# Minibinder Problems at the Surface of a Pyrobaculum Mrr Domain Protein

## The two chains

The target is the restriction endonuclease type IV Mrr domain-containing protein from *Pyrobaculum*, or one domain of it. The binder is a 90-residue minibinder.

Target: MCIREIAVKSFLEGDKSSAECLTALGILDRGEPLTRSYVLYKALKMGIPVSSYIKKLNWYEFEEYIRYVFSEYGFNTSSNVRLECDGGAEFDIIAWSREVAFVIEAKKWKGGGRWAEVAQRHLKKVARCVGKLLAFSPSIVPIVVTSTDASLISSGVAVVPAWKIGSFLASFNDFKNQVAVFR

Starting binder: MKEIALEKILQFIKDKYGEEIESYEAYMAEPEDDDEDEIIFLLRVYLENDDKPRYLLAFVDEDGEIEDFESISEDEFEEFKEKYKPKEFE

Predicted starting complex, target first:
């Protein structure tokens, strides 16, 4: 017998036999990726309460999850982007559309209470690289995506829980005067 | 325990970038008082396909688990070395 929350949790904990239930329950279609990041993305999109499992993803899986969410909202994505600004810079994820590029610092860690410092360093790095970043889009917005519950704006940088990316994007126009936007 | 933390950091770097590490320099600082209980690692790393080093900052807890990690500029790397005055870790 297949139950949505149990099947998803079992799969995320490493029980590959639960994959049959994911298909039977309509969580995955045949041919879709059978990976933790994709299953977690699909489950959260369907409202299954497994956001706590984001912390169990490794870094590659966490980046994949973020990219899946941004792609759902129509963004192109790239990870580990090195740019030749003064002194060089590397960005975890850039997610861009014709109108805006979100430059994303990904923070998977359980103990990240230093949001002001993280935000300030990310802001400075983006500001240093604006000339190169404008190749992606006419507006550049630095953000931090975290695996924690932290949700705030610090130094003009939004800190967004990874499972709240969708609501962040949907409401972005309501608070975009509170965040740093580079042109 | 600190060797285990460095091993975890190096493995994380390989996982993140999908490349082997050709060489690295690691520096470690411990807090002097109880206000800060994190161990700080600063790394200058060449991956197998790099022409230029990567400068990396990692914070770890007492158990050697990574609490924070980010790539930084060379200038920031030198600033953190001045701020934390770390010792080279081998």
């Amino acid at each position: 017998m297949c139950i949505r929350e149990i099947a998803v949790k079992s799969f995320l904990e490493g029980d590959k036999s639960s994959a049959e239930c994911l298909t039977a329950l309509g969580i995955l279609d045949r041919g879709e990726p059978l990976t933790r990041s994709y299953v977690l993305y699909k489950a959260l999109k369907m409202g299954i309460p497994v956001s706590s499992y984001i912390k169990k993803l490794n870094w590659y899986e966490f980046e994949e999850y973020i990219r899946y969410v941004f792609s759902e909202y129509g963004f192109n994505t790239s990870s580990n982007v090195r740019l030749e600004c003064d002194g060089g810079a590397e960005f975890d994820i850039i997610a861009w559309s014709r109108e805006v590029a979100f430059v994303i610092e990904a923070k998977k860690w359980k103990g990240g209470g230093r949001w002001a410092e993280v935000a300030q360093r990310h802001l400075k790095k983006v500001a240093r690289c604006v000339g190169k970043l404008l190749a992606f889009s006419p507006s550049i917005v630095p953000i931090v995506v975290t695996s924690t519950d932290a949700s705030l704006i610090s130094s003009g940088v939004a800190v967004v829980p990874a499972w709240k990316i969708g609501s962040f994007l949907a409401s972005f126009n309501d608070f975009k005067n509170q965040v740093a936007v580079f042109r | 325990m600190k060797e285990i933390a460095l091993e975890k950091i190096l493995q994380f770097i390989k996982d993140k970038y999908g490349e082997e590490i050709e060489s690295y320099e690691a520096y470690m600082a411990e807090p002097e008082d109880d206000d800060e209980d994190e161990i700080i690692f600063l790394l200058r790393v060449y991956l197998e396909n790099d022409d230029k080093p990567r400068y990396l900052l990692a914070f770890v807890d007492e158990d050697g688990e990574i609490e924070d990690f980010e790539s930084i500029s060379e200038d920031e790397f030198e600033e953190f070395k001045e701020k934390y005055k770390p010792k080279e870790f081998e």

Every structure and every change in binding below is computed; nothing has been measured.

## The site

The target offers two exposed tryptophans, W59 and W109, amid many charges. R82, K107, K110, R114, R121, K125 and R128 are basic; E63, E84, E90, D92 and E105 are acidic.

In the starting model, binder F12 and I66 rest on the tryptophans. K16 pairs with target E63 and D92, R54 with E90, K52 with E84, D50 with R82, and D68 with K107 and R114.

Each mutant below is made from the incumbent, the best design so far, and replaces it only if predicted to bind better. Try each question before reading its answer.

## Helix 1 and the charged edge

Does Y17D + K52D + R54E reduce binding to the target?

Prediction: Yes, by a large margin, so the incumbent stays. In the incumbent, Y17 touches target N80 and E90 and hydrogen-bonds to E90. K52 pairs with E84, and R54 pairs with E90 while lying along R82. The mutant's model is too uncertain to read contacts from. A likely reason is repulsion, since all three mutations put negative charge near acidic target residues.

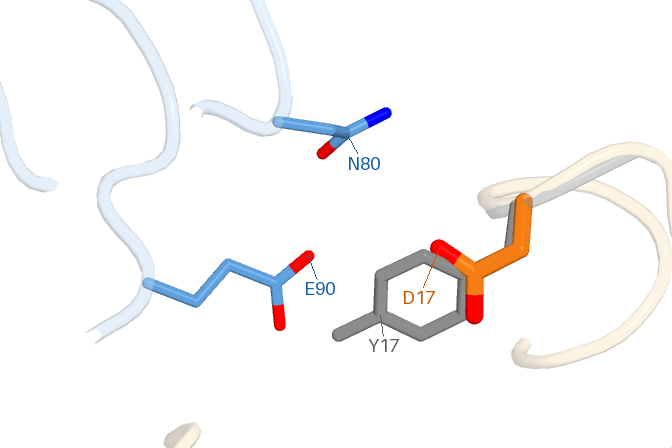
Close-up of Y17D, laid onto the earlier design's pose, with the old side chain gray, the new one orange and target residues N80 and E90 blue. In every panel, a dashed line is a polar contact in that particular model; a bond that most other predictions lack is treated as absent in the text.

Is E38L + S71N + F80W something I'd regret ordering, binding-wise?

Prediction: Probably; binding gets worse, and the incumbent stays. L38 loses E38's salt bridge with target R114. N71 keeps the backbone hydrogen bond to K125 and adds contact with E90, while residue 80 only grazes R121 either way. The binder also moves: F12 leaves W109, Y17 leaves N80, and K16 gains contact with N80 but loses its charge pair with D92. That lost pair may be part of the cost, but the three mutations can't be separated.

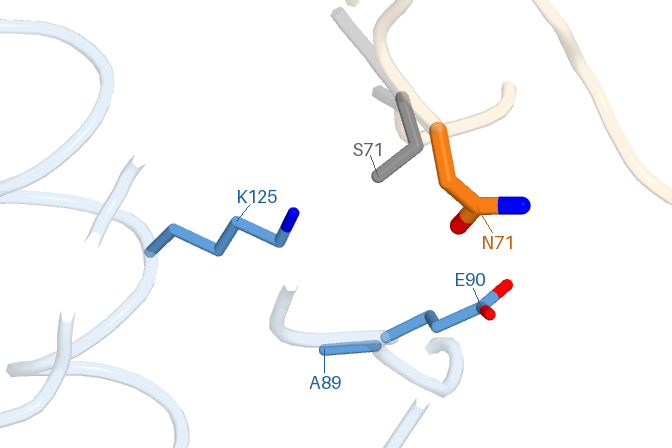
Close-up of S71N, with target residues A89, E90 and K125.

Is D61N + I66K tolerated without loss of affinity?

Prediction: Yes, tolerated with affinity about unchanged; the incumbent stays. N61 gives up D61's salt bridge with target K110 and only brushes W109. K66 still covers W109, as I66 did, perhaps because lysine has a long greasy stretch below its charge. The pose moves: F12 leaves W109, E38 loses R114, F59 trades R114 for G111 and G112, and K16 gains N80.

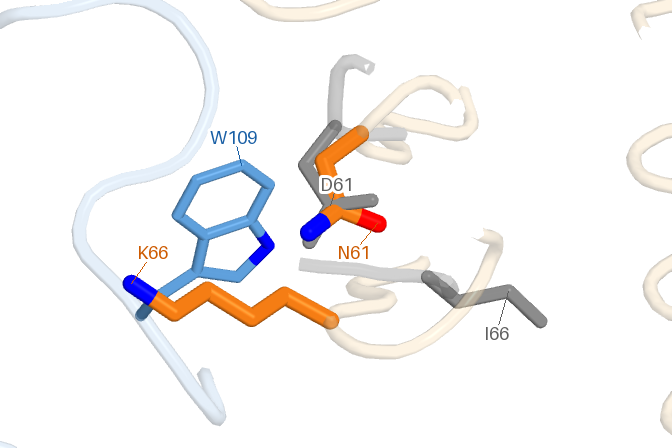
Close-up of I66K and D61N, with the old binder laid onto the new pose and target residue W109.

What's the effect of D15N on binding to the target?

Prediction: Negative. The incumbent stays. Neither D15 nor N15 holds a lasting contact with the target here, so the effect looks indirect. F12 leaves W109, and two salt bridges disappear, E38 with R114 and D50 with R82. New contacts appear from K16 to N80, F69 to W59 and K83 to E117. Why the trade is unfavorable is not clear from the contacts.

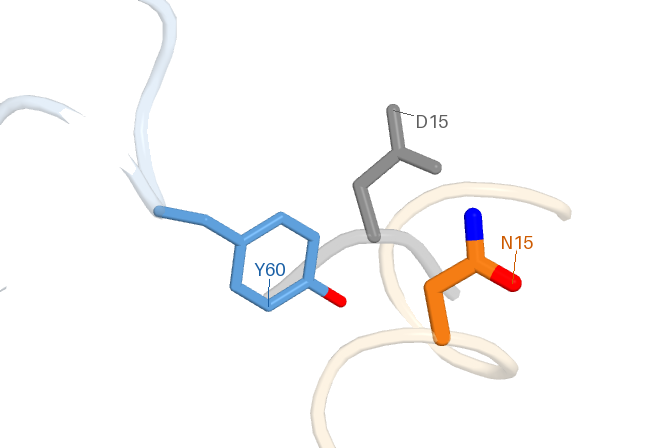
Close-up of D15N, with target residue Y60.

Does K52R reduce binding to the target?

Prediction: No, binding holds at about the same level, and the incumbent stays. R52 keeps K52's salt bridge with target E84 and also lies against R82, despite their matching charges. Keeping the positive charge is the likely reason so little changes.

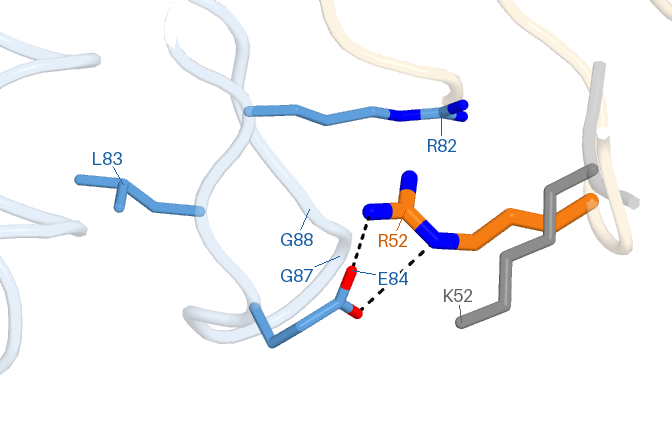
Close-up of K52R, with target residues R82, L83, E84, G87 and G88.

## Strands 3 and 4 and their neighbors

Is R54Q something I'd regret ordering, binding-wise?

Prediction: Probably; binding gets worse, and the incumbent stays. R54 pairs with target E90 and lies along R82; Q54 merely grazes R82. K16 shifts to pair with E90, but Y17 loses both N80 and E90, and F12 swaps W109 for Y60. Glutamine has no charge to offer E90, which plausibly explains the loss. This is a single mutation, so the result belongs to position 54 alone.

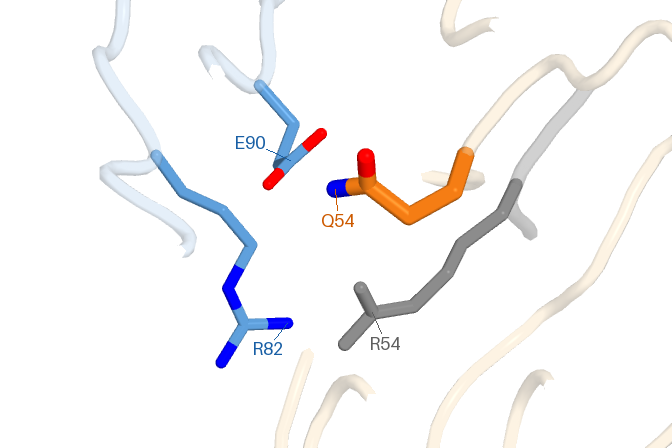
Close-up of R54Q, with target residues R82 and E90.

Is K52L + D68V tolerated without loss of affinity?

Prediction: No, affinity is lost, and the incumbent stays. L52 drops the salt bridge with target E84 and just skims R82. V68 gives up D68's salt bridges with K107 and R114 and sits on W109 instead. Elsewhere, F12 leaves W109, Y17 leaves N80, I66 moves from W109 to W59, K16 gains N80, and D63 pairs with K110. Uncharged side chains can't replace the lost charge pairs, a likely cost, though the two mutations' shares are unknown.

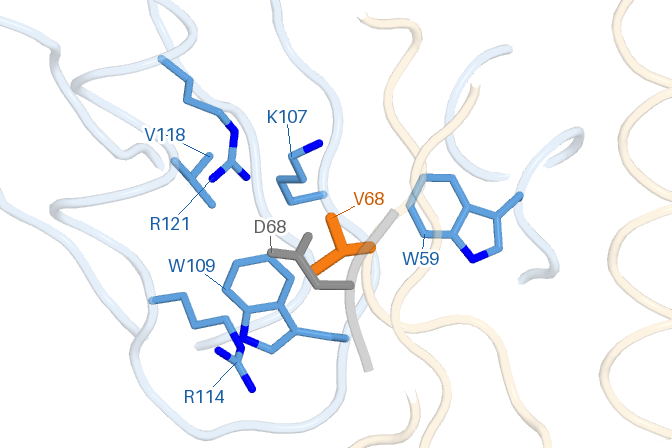
Close-up of D68V, with target residues W59, K107, W109, R114, V118 and R121.

What's the effect of E38F + D68E on binding to the target?

Prediction: Negative. The incumbent stays. F38 finds no lasting contact in place of E38's salt bridge with target R114. E68 keeps the negative charge of D68 but rests on W109 and loses the salt bridges with K107 and R114. Glutamate is longer than aspartate, so size as well as charge may matter here; again, the pair is not separated.

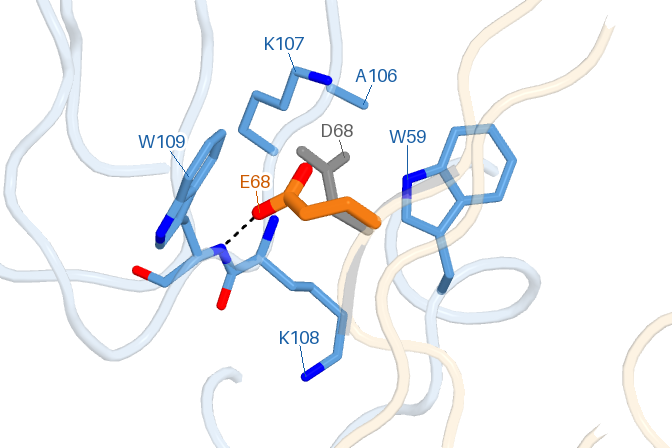
Close-up of D68E, with the old binder laid onto the new pose and target residues W59, A106, K107, K108 and W109.

Does K52S + F59Y + F80L reduce binding to the target?

Prediction: Yes, it reduces it, and the incumbent stays. S52 swaps the salt bridge with target E84 for a hydrogen bond to R82. Y59 keeps F59's contact with R114 and adds a hydrogen bond to it, while L80 loses a slight touch on R121. D68 also loses its pair with R114, and E70 no longer lies against R121. Serine's lack of charge may contribute, but no one mutation can be blamed.

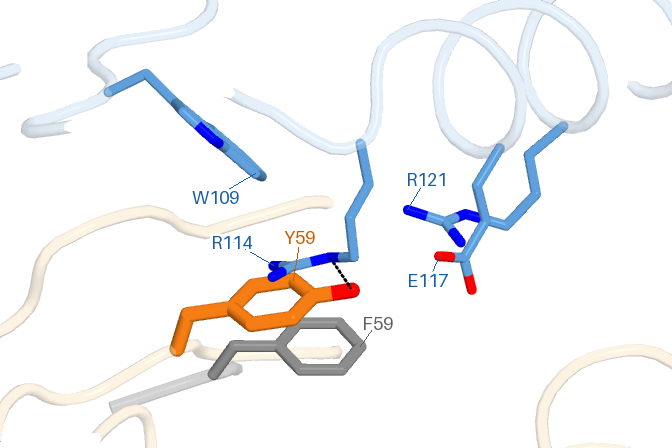
Close-up of F59Y, with target residues W109, R114, E117 and R121.

Is Y17F + R54K something I'd regret ordering, binding-wise?

Prediction: Probably; binding gets worse, and the incumbent stays. F17 still touches target N80 but loses E90, probably because phenylalanine has no hydroxyl for a hydrogen bond. K54 keeps the salt bridge with E90 but no longer lies along R82, and D50 loses its pair with R82. How the cost divides between the two mutations is unknown.

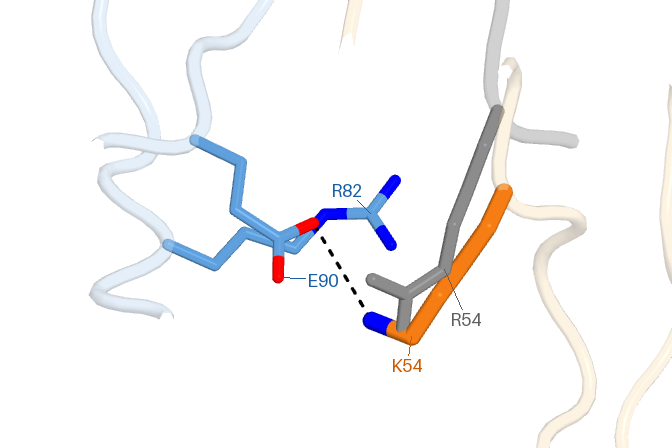
Close-up of R54K, with target residues R82 and E90.

## The N58, W59 and Y60 corner

Is D15N + G18Q tolerated without loss of affinity?

Prediction: Yes, and affinity even improves, so this mutant becomes the incumbent. D15 and G18 make no lasting contact beforehand. Now N15 sits against target N58, hydrogen-bonds to it, and reaches the backbone of W59 and Y60 with its side chain, while Q18 rests on Y60. K52's backbone gains a hydrogen bond to R82, and S71 touches E90; D61 loses K110. D15N alone is predicted to be worse, so Q18 may help N15 engage, but G18Q is never tried alone.

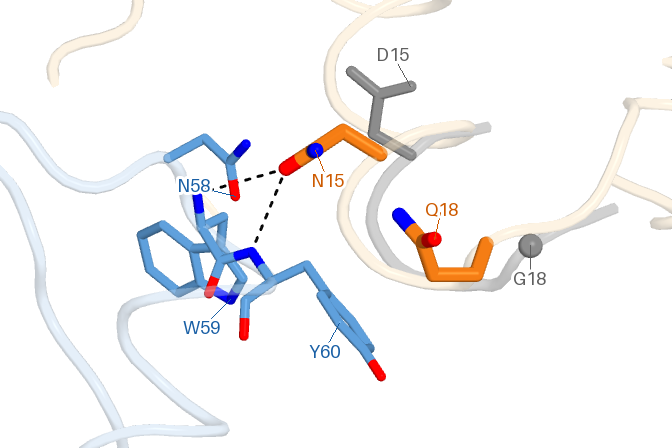
Close-up of D15N and G18Q, with target residues N58, W59 and Y60.

What's the effect of F12V on binding to the target?

Prediction: Positive. The mutant becomes the incumbent. V12 touches the same two target tryptophans as F12, W59 and W109, and F69 now reaches W59 too. Against that, D68 loses its pair with R114, E70 its contact with R121, and S71 its contact with E90. Valine is smaller but still greasy, which may leave room for F69; the contacts alone don't settle it.

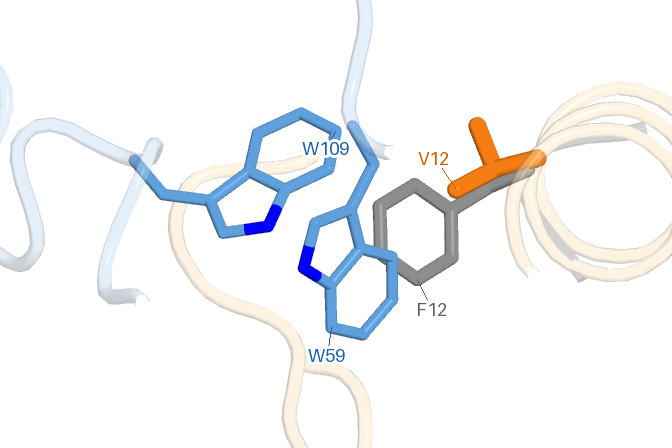
Close-up of F12V, with target residues W59 and W109.

Does Y17N + Q18A + D68I reduce binding to the target?

Prediction: Yes, by a large margin, and the incumbent stays. Before mutation, Y17 touches target N80 and E90 and hydrogen-bonds to E90, Q18 rests on Y60, and D68 pairs with K107 and touches G111. The mutant's placement is too unsure to show what replaces them. Isoleucine can't pair with K107, a plausible part of the loss, but the trio is not separated.

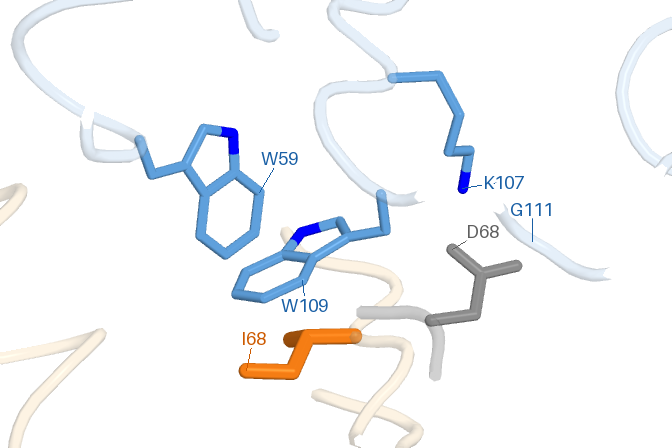
Close-up of D68I, laid onto the earlier design's pose, with target residues W59, K107, W109 and G111.

## Strand 4 and back to the R82 edge

Is E67A + F69Y + E70D something I'd regret ordering, binding-wise?

Prediction: Probably; binding gets worse, and the incumbent stays. At position 67, a backbone-to-backbone hydrogen bond with target G111 is lost, leaving a faint touch on W109. Y69 keeps W59 but leaves W109, while its backbone bonds to K107. D70 keeps E70's salt bridges with K107 and R121, still near acidic E105. F59 regains R114, and K52's backbone loses R82. Less cover on W109 may matter, but the mutations are not separated.

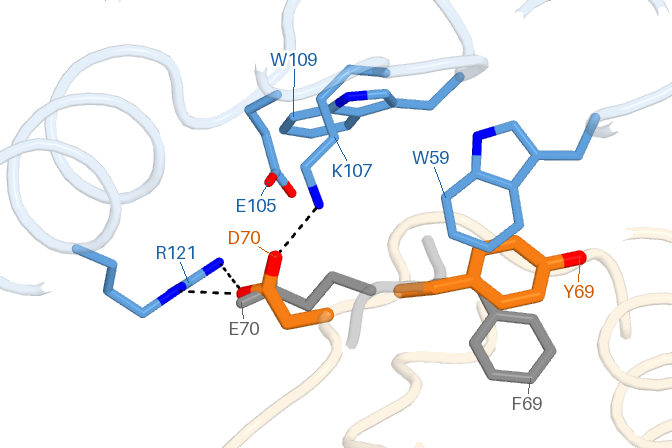
Close-up of E70D and F69Y, with target residues W59, E105, K107, W109 and R121.

Is K16F + D50W + K52T tolerated without loss of affinity?

Prediction: No, affinity is lost by a large margin, and the incumbent stays. K16 pairs with target E63 and D92, hydrogen-bonds to N80 and lies on W59; D50 pairs with R82; K52 pairs with E84 and bonds to R82 through its backbone. No trustworthy contacts can be read from the mutant. All three mutations erase a charge that has an opposite partner, the likeliest shared reason.

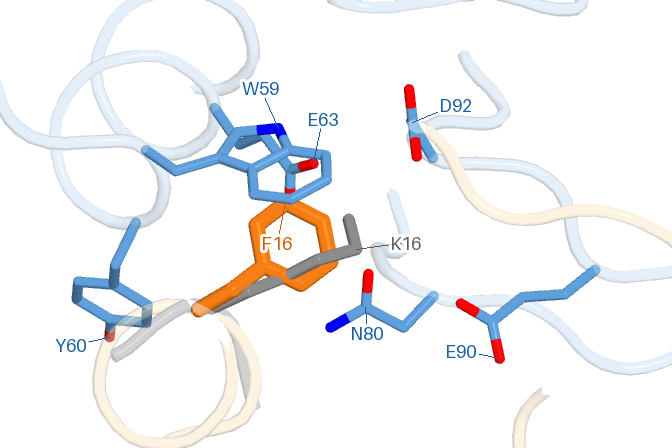
Close-up of K16F, laid onto the earlier design's pose, with target residues W59, Y60, E63, N80, E90 and D92.

What's the effect of F41W + K52R + D75L on binding to the target?

Prediction: Positive. The mutant becomes the incumbent. Residue 41 touches nothing on the target before or after. R52 keeps the pair with target E84 and the backbone bond to R82, and now lies against R82. D75 only grazes D86 and G87, whereas L75 settles on G87 and R128. S71 gains a hydrogen bond to D92 and F80 a contact with R121; P53's backbone loses R82. Removing an acid from beside D86 may help, but the credit can't be divided.

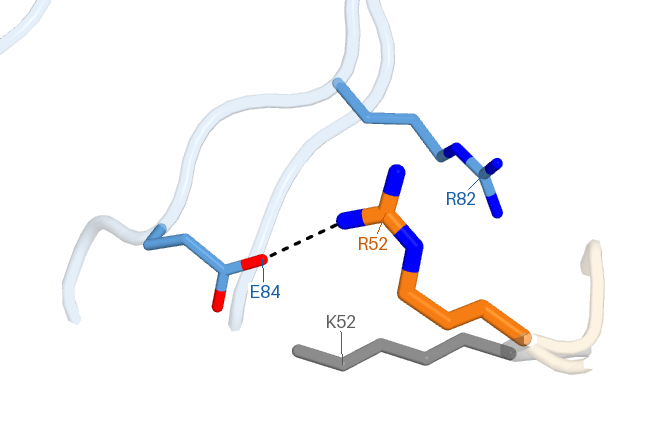
Close-up of K52R, with target residues R82 and E84.

## What this target wants from a binder

The last incumbent is the best design overall, with F12V, D15N, G18Q, F41W, K52R and D75L. It is predicted to bind far better than the start.

Final binder: MKEIALEKILQVIKNKYQEEIESYEAYMAEPEDDDEDEIIWLLRVYLENDDRPRYLLAFVDEDGEIEDFESISELEFEEFKEKYKPKEFE

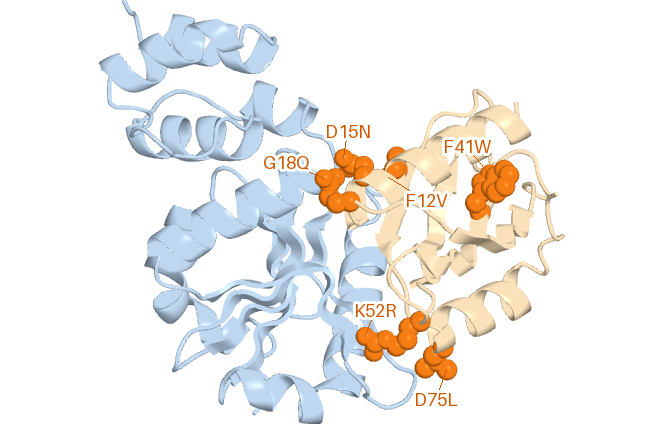
The whole final complex, with the target pale blue, the binder pale orange and the side chains that differ from the start shown as orange spheres.

The predictions favor matching charge along the edge. Position 54 wants arginine, facing target E90 and R82; glutamine alone is worse, and lysine and glutamate fail in company. Position 52 wants a positive charge for E84, with lysine and arginine alike when swapped alone. Position 68 seems to want aspartate near K107, since valine, glutamate and isoleucine all appear in weaker mutants. K16 and D50 look worth keeping for their salt bridges, though each is tested only in one trio.

Y17 appears to need both its ring and its hydroxyl near N80 and E90, but its replacements always come with other mutations. Over W59 and W109, greasy cover suits positions 12 and 69, and valine beats phenylalanine at 12. Asparagine at 15 is favored together with glutamine at 18, not by itself.

What to avoid is acid facing E84 or E90, and uncharged side chains where a salt bridge stands. Not every charge pair is essential, however: D61N + I66K gives one up at little predicted cost. Whether any of these designs truly binds remains unknown.